Shaping a minibinder against quinol monooxygenase YgiN

A glutamate stands where a loop turns into a strand on quinol monooxygenase YgiN from the Telluria group, the only acidic residue in a site that is otherwise largely hydrophobic or basic. The binder facing it is a helical protein of 83 residues.

The target sequence is: MLAESTAVPHLLLRHVVLFAFKNDAPADAVDAVVAGFAKLPDAIPGIVGYETGTNVSPEGLNDGYTHCFMLTFSSAEARDDYLNHPAHVRFVKTLASCLERSLVIDYWAQQRPGPEEEQARILASVS

The starting binder is: RRRRAGMSTPEEALRLLVEAARRGNPEAIEEVIEEAKEYTPEEKAEFRRLTERAYRRLRRRGGRSAEVADIVRAALILALAGV

Every structure and binding effect described here is computed, not measured. Each design makes several swaps in the parent sequence, the best binder so far, so explanations involving any one swap are inferences. Residues belong to the binder unless marked as the target's.

How would you rate L16R, I29V and D70E for affinity: positive, negative or null? L16 and I29 have no lasting target contact, while D70 in helix 4 rests against target S97. Positive, most likely, and this design becomes the parent sequence. R16 and V29 stay off the interface, but E70 forms a salt bridge with target K22. In helix 3, Y55 and R59 now engage target E100, and R48 hydrogen-bonds to the target S102 backbone. Better charge pairing probably helps.

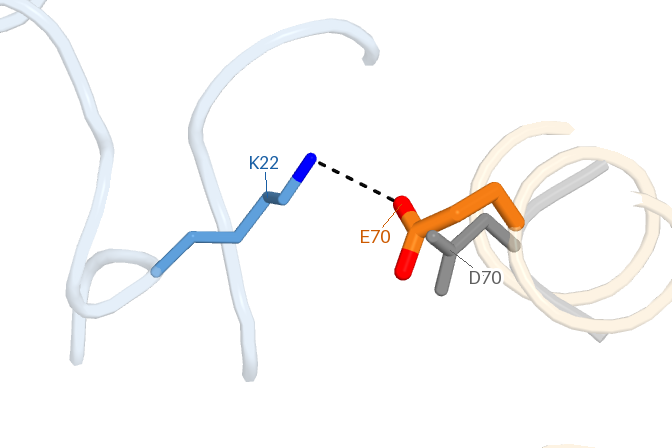
D70E is overlaid near target K22, with the old side chain gray, the new one orange and the target residue blue. Dashes in these pictures mark polar contacts in a single prediction; some don't hold up in repeat predictions, and the text doesn't count them.

Should L58A, R73S and A74E bind worse than the parent sequence? L58 in helix 3 lies off the interface; in helix 4, R73 grazes target L99 and E100, and A74 grazes target A96. Yes, far worse by prediction. No reliable bound arrangement emerges, so the cause is uncertain, though a carboxylate may sit poorly beside the target's alanine.

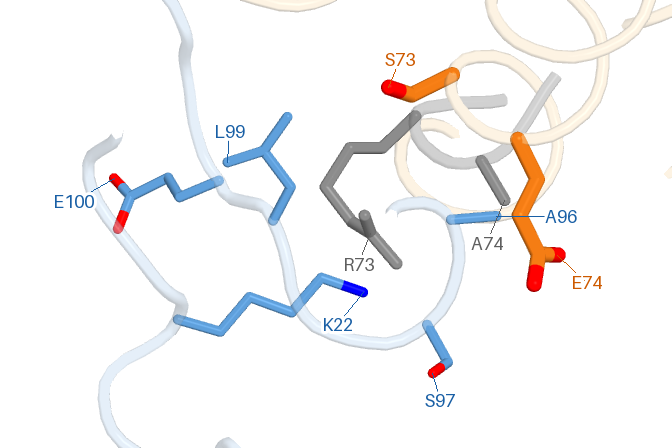
R73S and A74E are shown with target K22, A96, L99 and E100.

Do Y55K, R56E and A81P improve predicted binding? Y55 hydrogen-bonds to target E100, R56 has no stable partner, and A81 in the terminal loop leans on target V92. Yes, greatly, and all three join the parent sequence. K55 makes a salt bridge with target E100, while P81 keeps the V92 contact and adds a backbone hydrogen bond to target S102. The V83 backbone also gains a bond to target H88. The new charge pair and a stiffer loop plausibly outweigh repulsion from E52 and E56, both now near target E100.

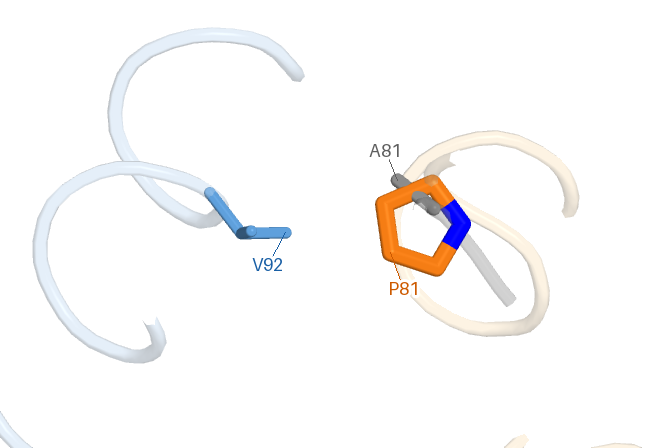
A81P is shown with target V92.

Might R59K, A74V and G82E be expected to bind more poorly? R59 pairs with target E100, A74 grazes target A96, and loop residue G82 brushes target V17, S102 and V104. Yes, much poorer binding is expected. K59 keeps the salt bridge and V74 the light contact, but E82 skims target H15, L83 and V104, and V83 loses its bond to target H88. The loop may need glycine's small size and flexibility.

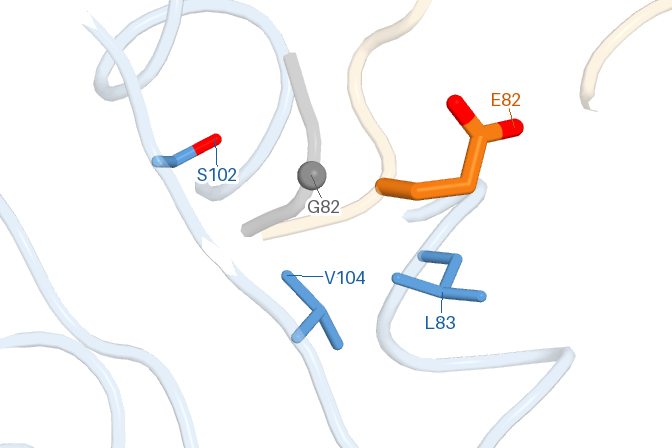
G82E is shown with target L83, S102 and V104.

Are R48K, E52R and K55Y, all in helix 3, positive, negative or null for affinity? R48 bonds to the target S102 backbone, E52 lies against target R101, and K55 pairs with target E100. Negative, most likely. R52 gains a salt bridge to target E100, but R59 loses its own, Y55 offers only a hydrogen bond, and K48 scarcely reaches target S102. One new charge pair apparently cannot repay those losses.

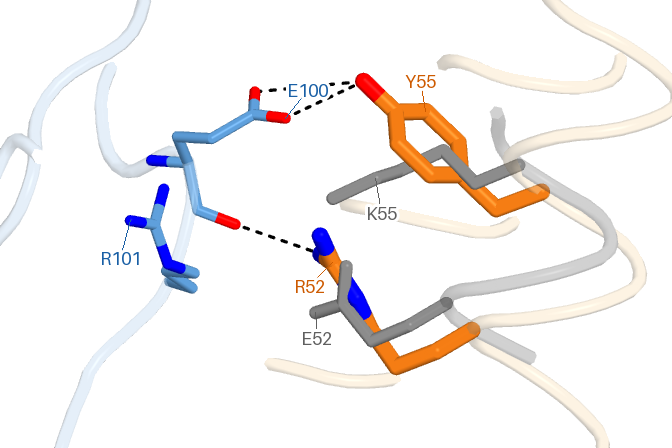
E52R and K55Y are shown with target E100 and R101.

Would R48P, R59W and L78Y bind worse than the parent sequence? The arginines hold target S102 and E100, and L78 in helix 4 nestles against target K93 and A96. Yes, the prediction is far worse. The binder cannot be placed with confidence. Proline may disrupt helix 3, tryptophan cannot form a salt bridge, and tyrosine may fit poorly in leucine's place.

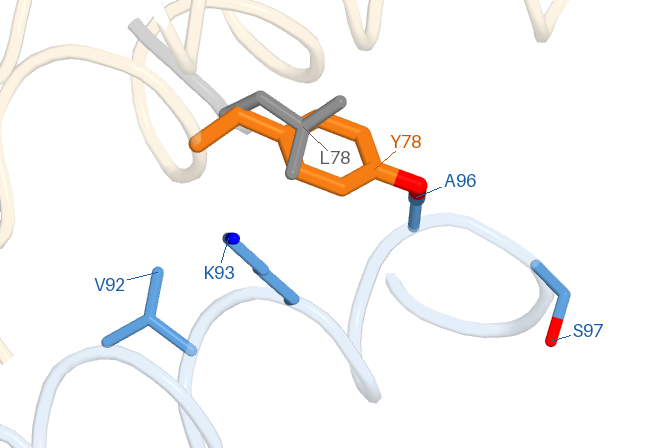
L78Y is shown with target V92, K93, A96 and S97.

Does combining E52R, E56Q and L78A improve binding? Both glutamates lie near target E100, E52 also touches target R101, and L78 contacts target K93 and A96. No, predicted binding is much worse. R52 retains the R101 contact and bonds to the target S102 backbone, Q56 grazes target E100, and A78 hardly reaches target A96. Lost leucine packing seems to outweigh any relief from repulsion.

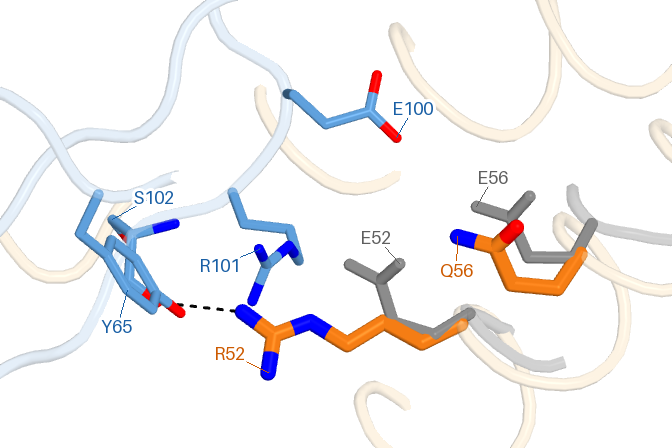
E52R and E56Q are shown with target Y65, E100, R101 and S102.

Might E70R, R73K and A74L weaken binding? E70 pairs with target K22, R73 bonds to the backbone of target A96 and L99, and A74 sits beside that same alanine. Yes, far weaker binding is expected, with no dependable model of the complex. R70 would bring a positive charge toward target K22, and lysine lacks arginine's broad array of hydrogen-bond donors.

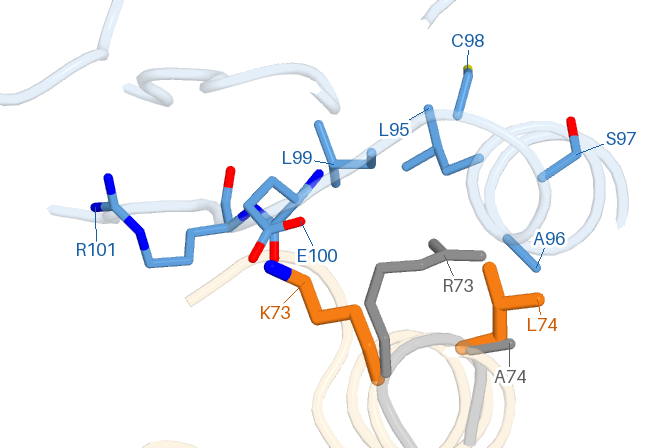
R73K and A74L are overlaid near target L95 through R101.

What is your rating of E52K, I77V and P81V for affinity: positive, negative or null? E52 touches target R101, I77 in helix 4 meets target L95 and L99, and P81 contacts target V92 and S102. Strongly negative, most likely. The new contacts are unresolved, but valine would offer less hydrophobic surface at 77 and less backbone restraint at 81.

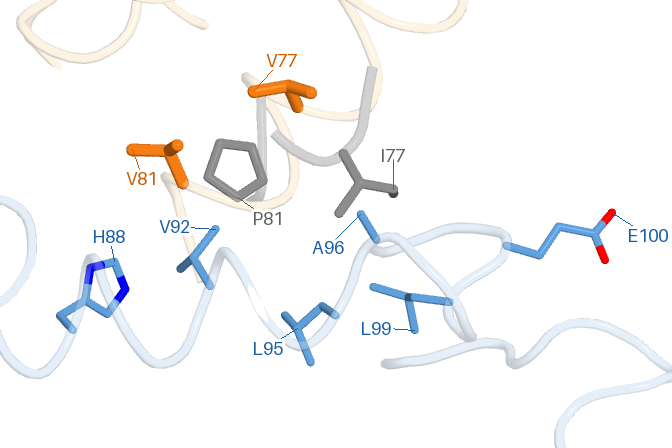
I77V and P81V are shown with target H88, V92, L95 and L99.

Should a design with E70Q, P81L and V83T bind worse? E70 pairs with target K22, P81 rests on target V92, and V83 tucks among target F19, F37 and F91. Yes, it should bind far worse than the parent sequence. Its position on the target is uncertain. Glutamine removes a charge, leucine frees the loop, and threonine would carry a hydroxyl into an aromatic pocket; any of these could hurt.

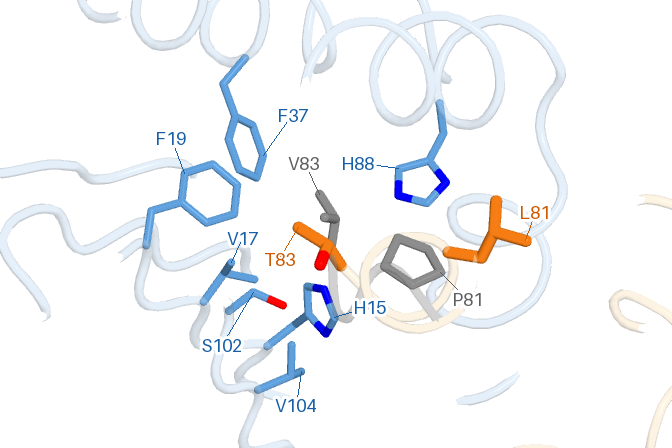
V83T and P81L are shown with target H15, F19, F37, H88 and S102.

Do R73Q, A74V and I77V strengthen binding? R73 bonds to the backbone of target A96 and L99, A74 grazes target A96, and I77 meets target L95 and L99. No, binding is predicted to worsen. Q73 bonds to the backbone of target L99 and E100, and both valines press on target A96. V77 keeps target L99 but misses L95, and V83 loses its bond to target H88, suggesting a less snug fit.

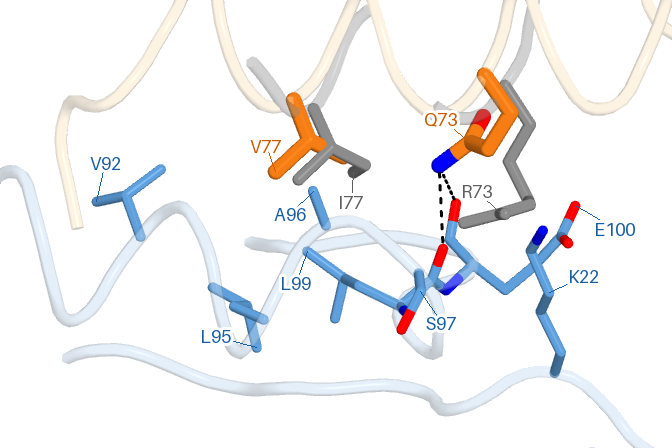
R73Q and I77V are shown with target L95, A96, L99 and E100.

Would you expect poorer binding from V68L, E70D and R73S? V68 in helix 4 lies off the interface, E70 pairs with target K22, and R73 bonds to the target backbone. Yes, poorer binding is expected. L68 finds no partner and D70 keeps the salt bridge, whereas S73 only brushes target K22, L99 and E100. Serine is probably too short to replace arginine's hydrogen bonds.

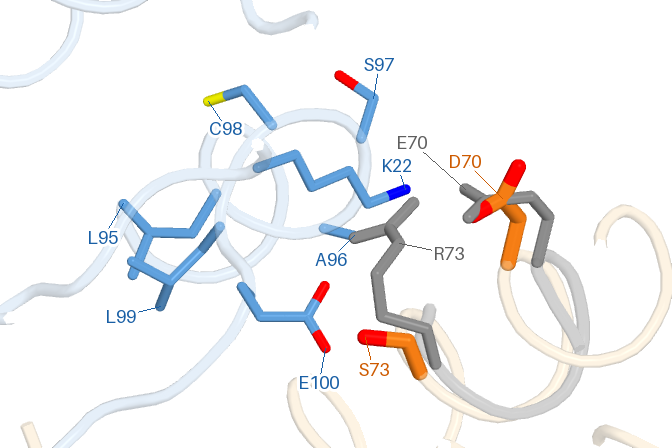
R73S and E70D are shown with target K22, A96, L99 and E100.

Do R73W, I77R and V83N count as positive, negative or null for affinity? R73 bonds to target A96 and L99, I77 meets target L95 and L99, and V83 sits among the target's phenylalanines. Very negative, most likely. No trustworthy complex is predicted, perhaps because two hydrophobic contacts turn polar while a bulky ring replaces arginine.

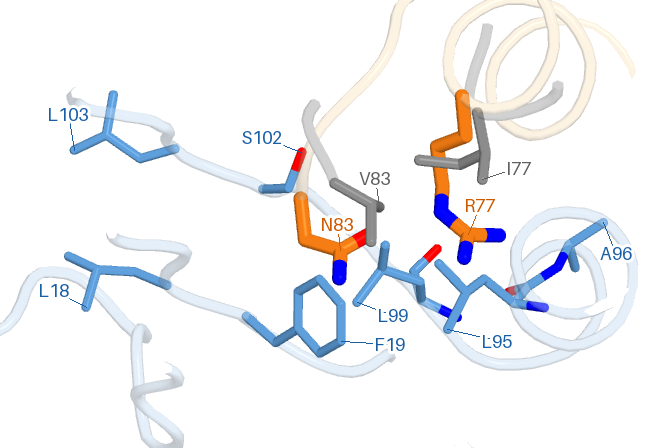
V83N and I77R are overlaid near target F19, L95, A96, L99 and S102.

Should E56K, L78V and P81V bind worse than the parent sequence? E56 lies near target E100, L78 contacts target K93 and A96, and P81 contacts target V92 and S102. Yes, far worse in the prediction. K56 and V78 make no lasting contact, V81 only skims target L83, H88 and V92, and R48 loses its bond to target S102. Looser packing along the target helix is a plausible cause.

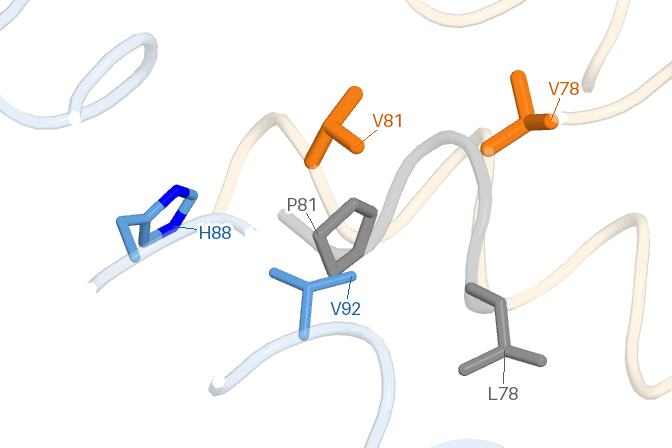
P81V and L78V are overlaid near target H88 and V92.

Does binding improve with R48T, R59N and A74Y? R48 bonds to target S102, R59 pairs with target E100, and A74 grazes target A96. No, computed binding falls sharply. Y74 settles against target A96, but T48 and N59 lose touch with the target, and I77 shifts from target L95 to A96. The shorter side chains probably cannot span the gap to the strand.

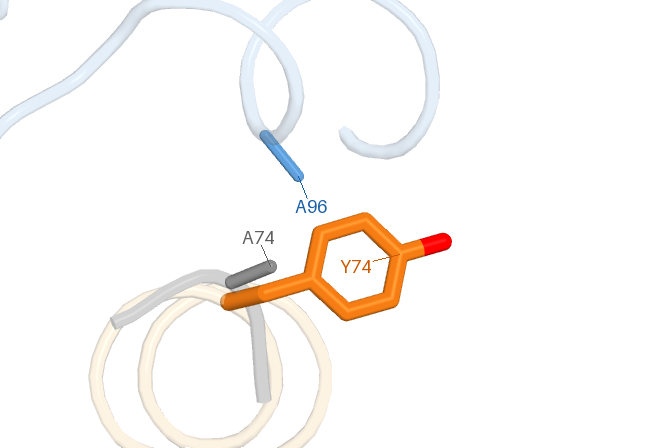
A74Y is shown with target A96.

Might R59P, R73Y and L78I bind more poorly? R59 pairs with target E100, R73 bonds to target A96 and L99, and L78 lies against target K93 and A96. Yes, much poorer binding is expected. Without a convincing bound structure, contacts cannot explain this, although proline may distort helix 3 and tyrosine cannot reproduce arginine's bonding.

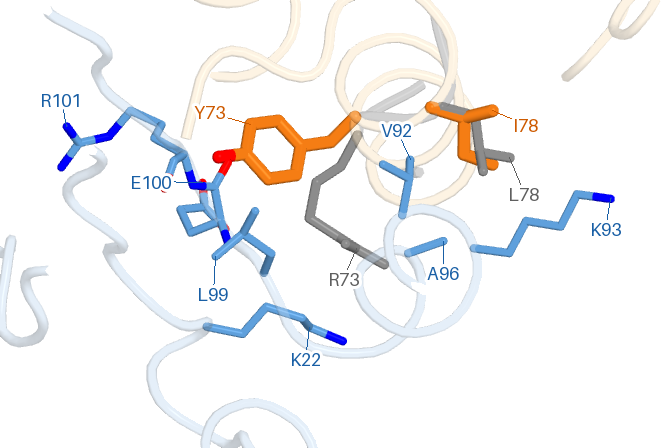
R73Y and L78I are overlaid near target K22, K93, A96, L99 and E100.

How do R48N, E52D and L78F rate for affinity: positive, negative or null? R48 bonds to target S102, E52 touches target R101, and L78 contacts target K93 and A96. Strongly negative, most likely. The binder finds no clear placement. Shorter side chains may miss the strand, and phenylalanine may crowd the target helix.

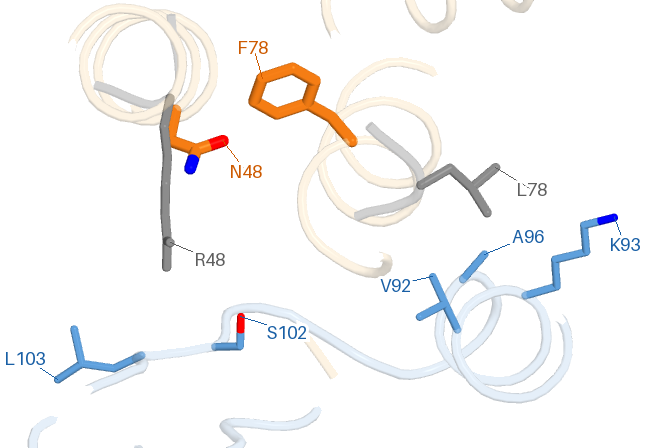
L78F and R48N are overlaid near target K93, A96, S102 and L103.

The best design carries L16R, I29V, Y55K, R56E, D70E and A81P, and is predicted to bind far better than the starting binder, with a confidently modelled interface.

Its sequence is: RRRRAGMSTPEEALRRLVEAARRGNPEAVEEVIEEAKEYTPEEKAEFRRLTERAKERLRRRGGRSAEVAEIVRAALILALPGV

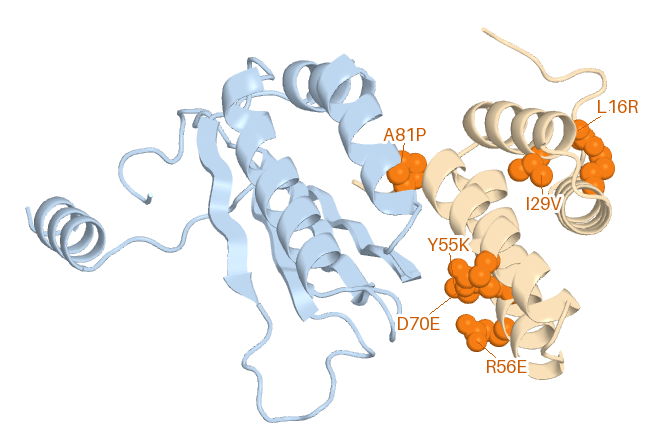
The whole final complex shows the target in pale blue and the binder in pale orange, with side chains that differ from the start as orange spheres.

The predictions favor long, charged side chains around a hydrophobic center. K55 and R59 pair with target E100, E70 pairs with target K22, and arginines at 48 and 73 reach the target backbone, the first at S102 and the second at A96 and L99. For packing, they favor isoleucine at 77 against target L95 and L99, leucine at 78 against target K93 and A96, and a small alanine at 74. The preferred tail has proline at 81 on target V92, glycine at 82, and valine at 83, whose side chain meets target F19, F37 and F91 while its backbone bonds to target H15, Y82 and H88.

Because the swaps come in groups, each preference is tentative. Still, the predictions argue against shortening the contacting arginines, resizing L78, putting proline in helix 3, replacing P81 or G82, or making 77 or 83 polar. Removing the negative charges near target E100 does not rescue predicted binding when other contacts are given up alongside them.